Designing a minibinder against thioredoxin 2

Our target is bacterial thioredoxin 2, a member of a family of small proteins that carry out thiol–disulfide exchange. The site is made largely of loops, and it offers an exposed tryptophan, a pair of acidic residues, an arginine and a stretch of accessible backbone.

Target sequence: MSGKYFEATDQNFQAEILNSDKVALVDFWAAWCGPCMMLGPVIEELAGDYEGKAIIAKLNVDENPNTAGQYGIRSIPTMLIIKGGKVVDQMVGALPKNMIAKKLDEHIG

Starting binder: NNAIREKLKALRPIMPNITAEEFELLVFILKKVLGIDEMREAISLFDDEGEENFEKARKSKSKKKRKLYRKVAHRYGNLASEAEAQIKELEAQ

Backbone model:
């Protein structure tokens, strides 16, 4: 079921992603990136599936270079799983929903 | 041997305006024509080009140029990532 993902930005990342007690999945993307656009519907489905369980977010690297730079994002899409303010997992490239969900589930708890 | 690295510098003028379809074709061609050693040389160039463009973005006062440099840097990052994946695929065979 599709849901509304959280829009992560340089301005809200600390308060809403890093300081949260929930596990967060952050999709780093840009509009010119074809595989990023293919991953979009998957992120929307995960946002619905994990409502109340995890933060499902997207961060546009063109508009939010400070956060992208802080985490050394070189290729896109790249997804980070953040728990307790720390990166606990990373997925590079567009992946099937079930693989993303499996990794998210490993860190929720 | 740096022959592949020097030849791939020809990508510099096309990377700012490459379309998604052209980029996919470029990736396909590189995977078809480069062996493992040549792919490692290519990764060396892509890493260097990526960092050079990130540095240009950090130094540029123009918002438009910063976005362009970062876009080019990420495109080179994507080429490096695809080449790394291809090496792993070839080594697993």
């Amino acid at each position: 079921m599709s849901g509304k993902y959280f829009e992560a930005t340089d301005q809200n990342f600390q308060a809403e992603i890093l300081n949260s007690d929930k596990v967060a999945l952050v999709d780093f993307w840009a509009a010119w990136c074809g595989p990023c656009m293919m991953l979009g519907p998957v992120i929307e489905e995960l946002a619905g599936d994990y409502e109340g369980k995890a933060i499902i977010a997207k961060l546009n690297v063109d508009e939010n270079p400070n956060t992208a730079g802080q985490y050394g994002i070189r290729s896109i899409p790249t997804m980070l799983i953040i728990k307790g303010g720390k990166v606990v997992d990373q997925m590079v490239g567009a992946l099937p929903k079930n693989m993303i969900a499996k990794k998210l589930d490993e860190h929720i708890g | 041997n740096n022959a592949i690295r020097e030849k791939l510098k020809a990508l510099r003028p096309i990377m700012p305006n490459i379309t998604a379809e052209e980029f996919e074709l470029l990736v396909f061609i590189l995977k078809k024509v480069l062996g493992i050693d040549e792919m490692r040389e290519a990764i060396s160039l892509f890493d260097d080009e990526g960092e050079e463009n990130f540095e240009k973005a950090r130094k540029s006062k123009s918002k438009k140029k910063r976005k362009l440099y970062r876009k080019v840097a990420h495109r080179y990052g994507n080429l490096a990532s695809e080449a790394e994946a291809q090496i792993k695929e070839l080594e697993a065979q």

The 93-residue binder meets this site with its third and fourth helices. The third faces target Arg74, while the fourth runs past target Trp32, Asp62, Glu63, Pro65 and the loop from Ile73 to Ile76. Every structure here is predicted, and every binding outcome is inferred from those structures, with nothing measured. Mutations are always in the binder, and each design is built on the running best and compared with it.

1. We begin with isoleucine in place of Arg75, a fourth-helix residue that rests against target Trp32. Predicted affinity is about the same, so we keep the starting design. Isoleucine also lies against the tryptophan, which suggests that this contact does not require a positive charge.

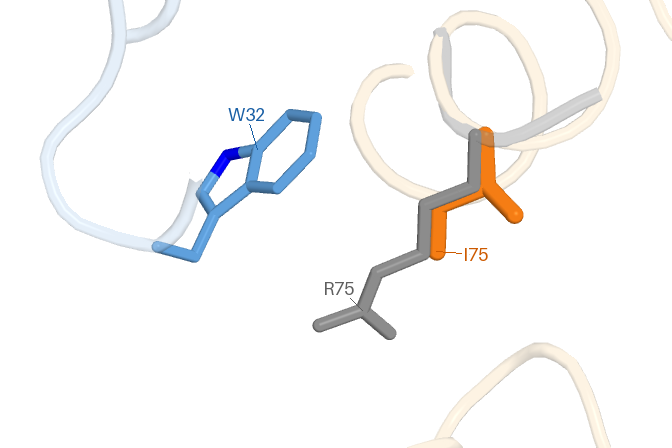
Isoleucine in place of Arg75 beside target Trp32, with the old side chain in gray, the new one in orange and the target in blue. The close-ups each come from a single predicted structure, whose polar contacts are dashed; the text goes by what most predictions agree on, which may be fewer bonds.

2. Next comes tyrosine in place of Lys67, which reaches from the fourth helix to touch target Asp62 and form a salt bridge with target Glu63. Predicted affinity decreases, and the lysine stays. Tyrosine touches Asp62 and hydrogen-bonds to its backbone, but the salt bridge is gone. In this design, the new bond apparently does not make up for the charge pair.

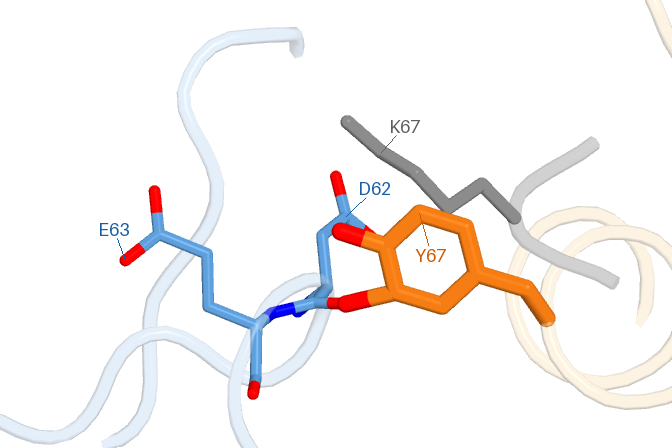
Tyrosine in place of Lys67, with target Asp62 and Glu63.

3. Now we have phenylalanine in place of Asp47 and methionine in place of Lys71. The aspartate, on the third helix, forms a salt bridge with target Arg74; the lysine, on the fourth, leans on target Trp32. The predicted loss is large, and neither mutation is kept. The binder can no longer be placed reliably, so we have no new contacts to read. Removing the arginine's acidic partner is a plausible cause, though the mutations are not tested separately.

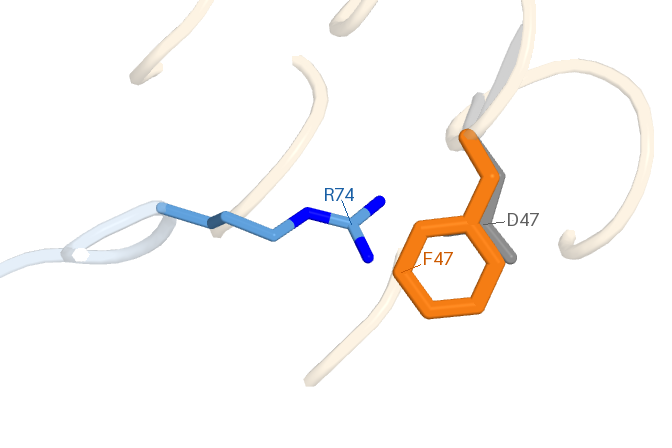
Phenylalanine in place of Asp47, laid onto the earlier design's pose near target Arg74.

4. This design has aspartate in place of Glu51, a third-helix residue with no consistent target contact, and lysine in place of Arg75, which touches target Trp32. Predicted affinity is higher, and this becomes the running best. Lys75 stays against the tryptophan, while Asp51 forms a salt bridge with target Arg74 and binder Asp47 loses its own. The shorter acid may meet the arginine in a better geometry, but either mutation could contribute.

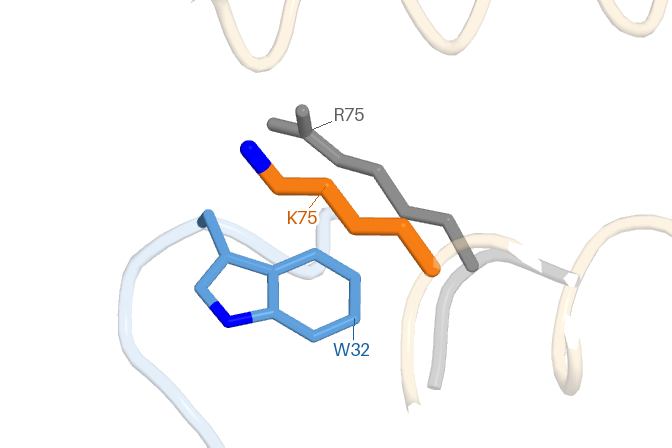
Lysine in place of Arg75, beside target Trp32.

5. Here we put aspartate in place of both Ser62 and Ser81. The first sits in a binder loop without a lasting target contact; the second, on the fourth helix, just grazes target Ser75 and Val92. The result is a predicted loss, so both serines remain. Binder Asp62 finds no partner, and Asp81 hydrogen-bonds to target Ser75. Perhaps drawing a charge partly out of water costs more than that bond returns, although we cannot assign the loss to one position.

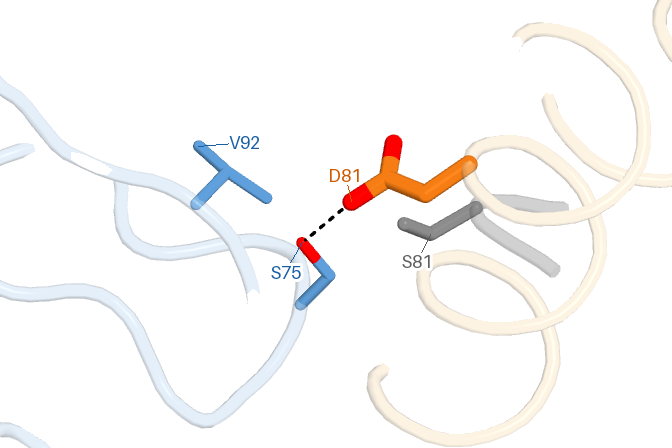
Aspartate in place of Ser81, with target Ser75 and Val92.

6. In the middle of the fourth helix, we try phenylalanine in place of His74 and serine in place of Asn78. The histidine touches target Trp32, Val61, Ile73 and Arg74, hydrogen-bonding to the backbone of the last two. The asparagine touches target Ser75 and Ile76 and bonds to the Ile76 backbone. Predicted affinity is lower, and the pair is dropped. Phenylalanine extends its reach to target Ser75 and Ile76 but lacks the histidine's hydrogen bonds, while serine keeps the backbone bond and gives up the packing. Either sacrifice, or both together, might account for the result.

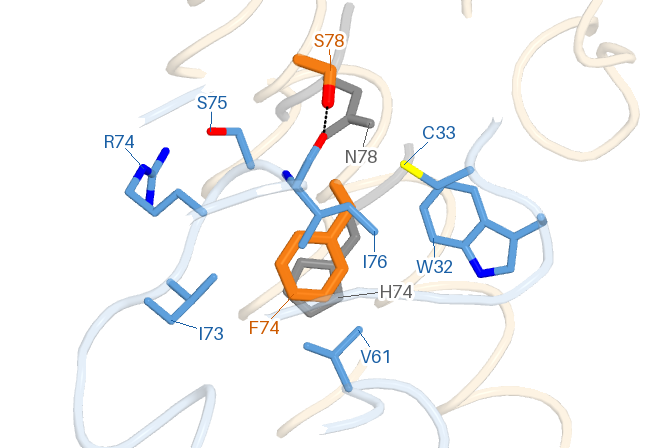
Phenylalanine in place of His74 and serine in place of Asn78, with target Trp32, Val61 and Ile73 through Ile76.

7. What about isoleucine in place of Lys71, which lies against target Trp32? Predicted affinity hardly moves, and we keep the lysine. Isoleucine touches target Asp62 instead, so one modest contact seems to substitute for another.

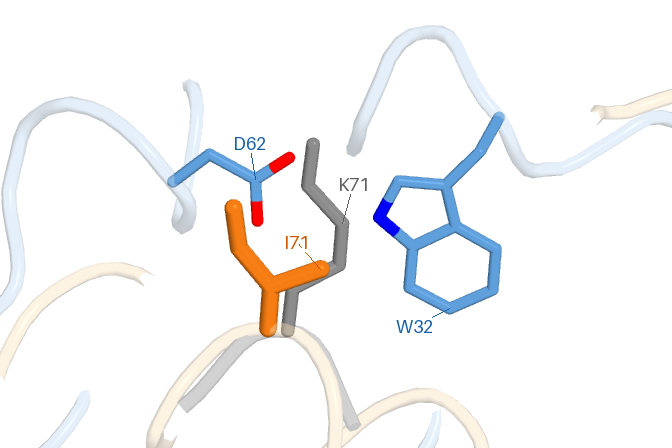
Isoleucine in place of Lys71, with target Trp32 and Asp62.

8. Now take tyrosine in place of His74, the residue that sits among target Trp32, Val61, Ile73 and Arg74 and bonds to the loop's backbone. The predicted gain is large, and we have a new running best. Tyrosine keeps those neighbors and adds target Ser75 and Ile76, although the histidine's hydrogen bonds disappear and binder Asn78 no longer packs against Ile76. A larger ring probably fills this part of the site better. Yet phenylalanine reaches the same residues in design 6, so the contacts alone don't explain the gain. The difference could lie in tyrosine's hydroxyl or in that design's accompanying serine.

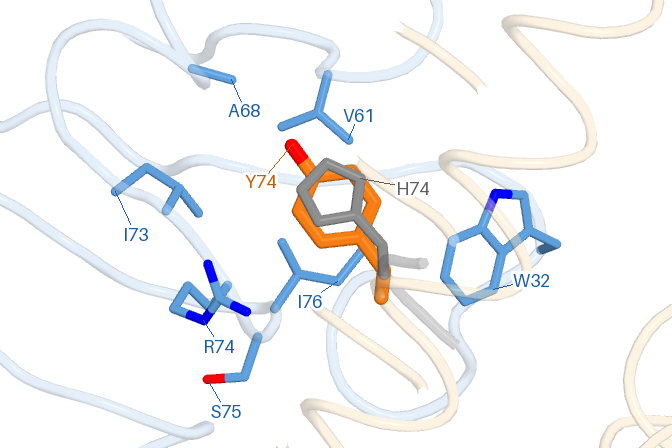
Tyrosine in place of His74, with target Trp32, Val61, Ala68 and Ile73 through Ile76.

9. Along the fourth helix, we put isoleucine in place of Lys67, arginine in place of Lys71, tyrosine in place of Lys75 and serine in place of Asn78. Lys67 pairs with target Glu63, the other two lysines touch target Trp32, and Asn78 meets target Ser75 and the Ile76 backbone. Predicted affinity is essentially unchanged, and none is carried forward. Ile67 only brushes target Asp62. Arg71 and Tyr75 both rest on Trp32, with the tyrosine also bonding to its backbone, and Ser78 preserves the bond to Ile76. Gains and losses may cancel, or each may simply be small.

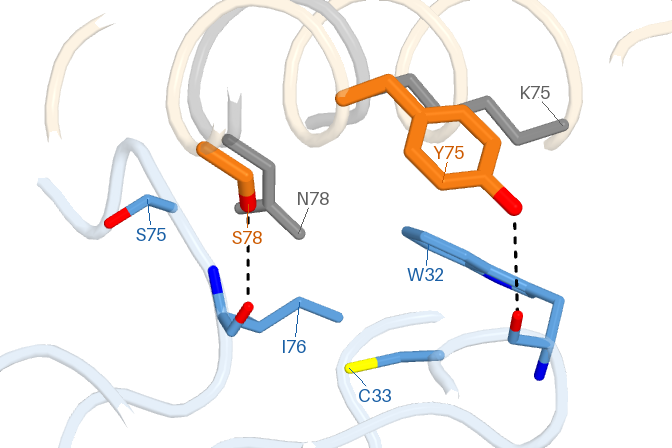
Serine in place of Asn78 and tyrosine in place of Lys75, with target Trp32, Cys33, Ser75 and Ile76.

10. We move to the first helix for alanine in place of Lys7, which has no regular contact with the target. There is no appreciable change in predicted affinity, and the running best stands. Alanine makes no contact either, as we might expect away from the interface.

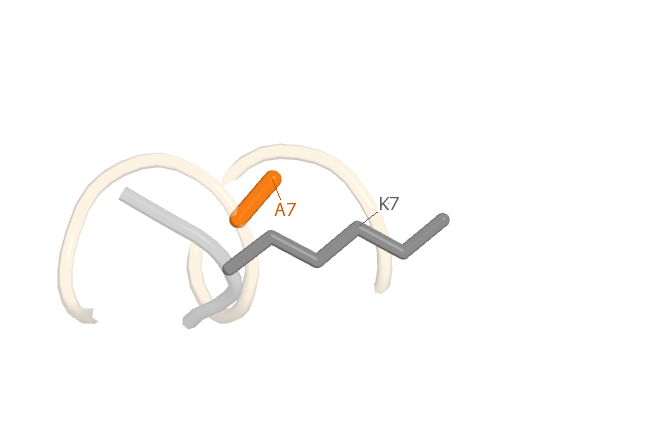
Alanine in place of Lys7, with no target residue near enough to draw.

11. The next design has phenylalanine in place of Lys71, which touches target Trp32, and threonine in place of Ser81, which skims target Ser75 and Val92. Predicted affinity stays level, so neither is adopted. Phenylalanine lies against the tryptophan, and threonine hydrogen-bonds to Ser75 and packs against Val92. These contacts look chemically sensible, but together they seem to offer little over the originals.

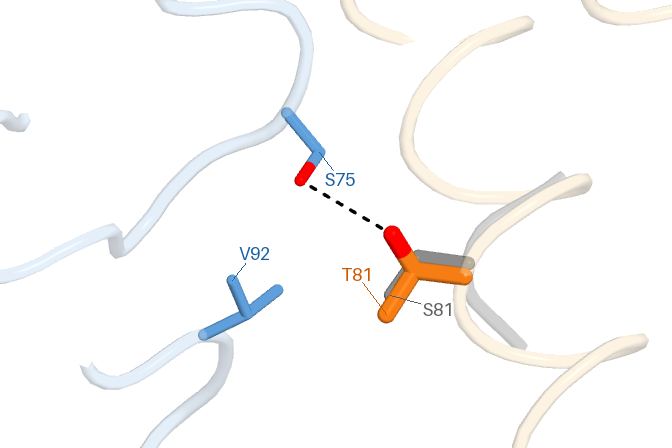
Threonine in place of Ser81, with target Ser75 and Val92.

12. Now we combine alanine in place of Lys7, asparagine in place of Ala20, arginine in place of Lys75 and leucine in place of Ala83. Of the old residues, only Lys75 consistently touches the target, at Trp32. Predicted affinity increases, and all four mutations enter the running best. Asn20, on the second helix, hydrogen-bonds to the backbone of Trp32, and the restored Arg75 rests against that same residue. Ala7 and the fourth-helix Leu83 make no lasting contact. The new bond is an attractive explanation, since an amide suits exposed backbone, but no design isolates it.

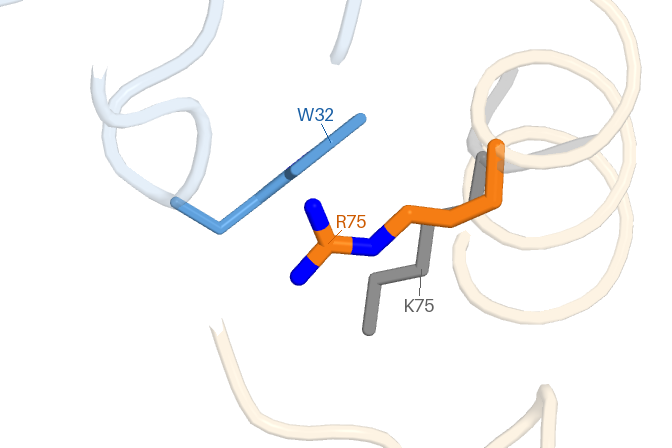
Arginine in place of Lys75, beside target Trp32.

13. Consider glutamate in place of Phe54, histidine in place of Lys67, valine in place of Arg70 and tryptophan in place of Lys71. Phe54, on the third helix, lies against target Arg74, while the three fourth-helix residues meet target Glu63, Pro65 and Trp32, respectively. Predicted affinity is far lower, and the design is set aside. No trustworthy arrangement of the complex emerges. Changing so many contacts at once may remove too much support, but we cannot say which matters most.

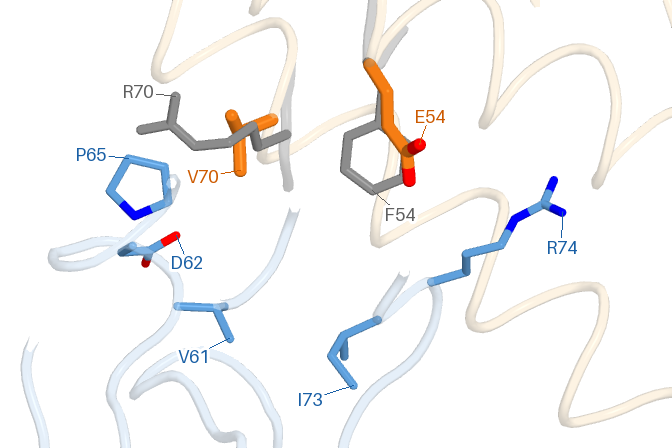
Glutamate in place of Phe54 and valine in place of Arg70, with target Val61, Asp62, Pro65, Ile73 and Arg74.

14. Here the mutation is proline in place of Lys71, the fourth-helix neighbor of target Trp32. We get a predicted loss, and lysine is retained. Proline still touches the tryptophan, but binder Lys67 loses its salt bridge to target Glu63. Since isoleucine is tolerated here, the likely trouble is the backbone: proline lacks the amide hydrogen that a helix uses, and may distort it.

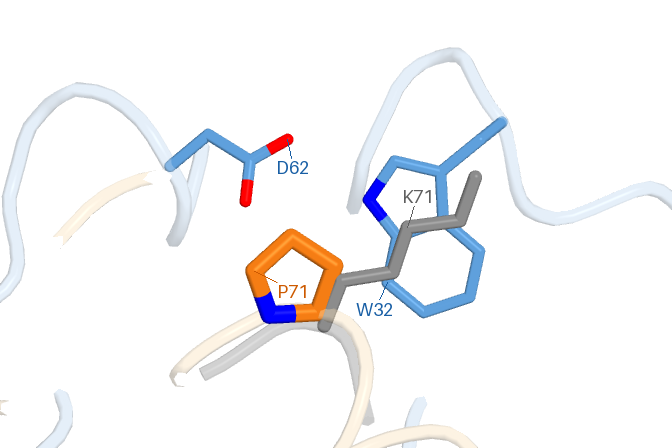
Proline in place of Lys71, with target Trp32 and Asp62.

15. We return to tyrosine in place of Lys67, which in the running best pairs with target Glu63. Predicted affinity is about the same, and the lysine stays. Tyrosine touches target Asp62 and makes no salt bridge. The same mutation brings a predicted loss in design 2, so the interface may now depend less on this charge pair.

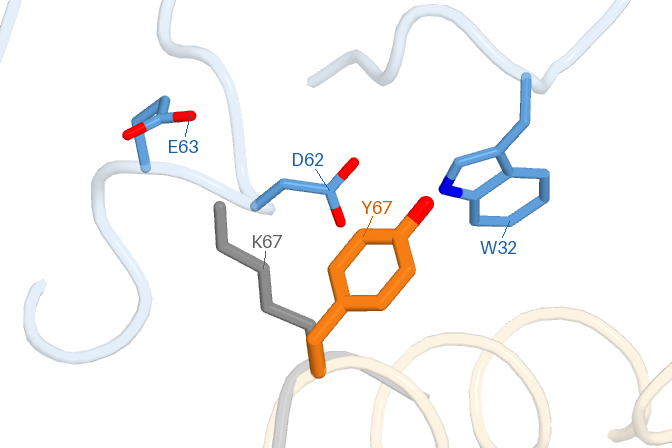
Tyrosine in place of Lys67, with target Trp32, Asp62 and Glu63.

16. This design puts leucine in place of Arg75, which touches target Trp32, and phenylalanine in place of Asn78, which touches target Ser75 and bonds to the Ile76 backbone. Predicted affinity decreases, and neither is kept. Leucine holds on to Trp32, but phenylalanine meets target Pro35 instead of the loop, and binder Asn20 loses its bond to Trp32. Because position 75 accepts isoleucine in design 1, suspicion falls on Phe78 and the missing backbone bonds, though this remains an inference.

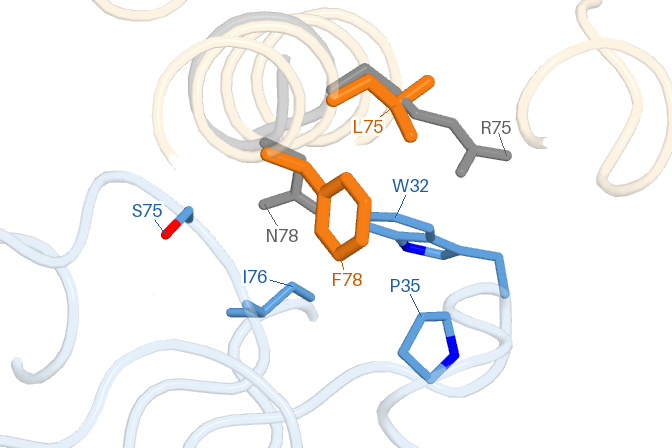
Phenylalanine in place of Asn78 and leucine in place of Arg75, with target Trp32, Pro35, Ser75 and Ile76.

17. Back on the first helix, we try proline in place of Ala10, which has no persistent target contact. Predicted affinity holds steady, and the alanine remains. Proline also stays clear of the target, so any local distortion apparently matters little to the interface.

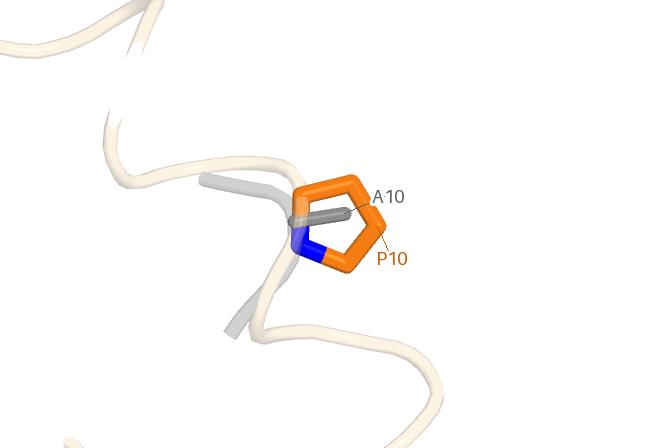
Proline in place of Ala10, with no target residue near enough to draw.

The best design overall is design 12, whose predicted affinity is far higher than that of the start and whose interface is modelled with confidence. It carries alanine in place of Lys7, asparagine in place of Ala20, aspartate in place of Glu51, tyrosine in place of His74 and leucine in place of Ala83. Position 75 is back to its original arginine.

Final binder: NNAIREALKALRPIMPNITNEEFELLVFILKKVLGIDEMREAISLFDDEGDENFEKARKSKSKKKRKLYRKVAYRYGNLASELEAQIKELEAQ

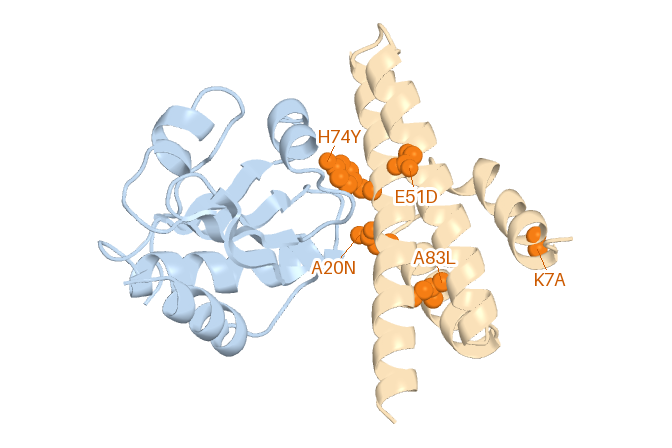
The final complex, with the target in pale blue, the binder in pale orange and the side chains that differ from the start as orange spheres.

So what does this target want from a binder? Above all, the predictions favor tyrosine at binder position 74, set among target Trp32, Val61 and the loop from Ile73 to Ile76. It is the only mutation that gives a predicted gain on its own. Around it, they favor small polar side chains that can bond to exposed backbone, with Asn78 reaching target Ile76 and Asn20 reaching target Trp32. For target Arg74, they favor acidic partners and an aromatic neighbor: in the final model, binder Asp47 and Asp51 both form salt bridges with it, and Phe54 lies alongside. The evidence for these surrounding positions comes from combined mutations, so their individual shares are uncertain.

The remaining contacts come from binder Arg70 against target Pro65, Lys67 paired with target Glu63, and positions 71 and 75 beside target Trp32. The value of Lys67 depends on the rest of the design, while 71 and 75 accept both long charged and hydrophobic side chains. The predictions argue against proline at 71 and, more tentatively, against a bulky nonpolar ring at 78, aspartates at 62 and 81 together, and removing the partners of target Arg74.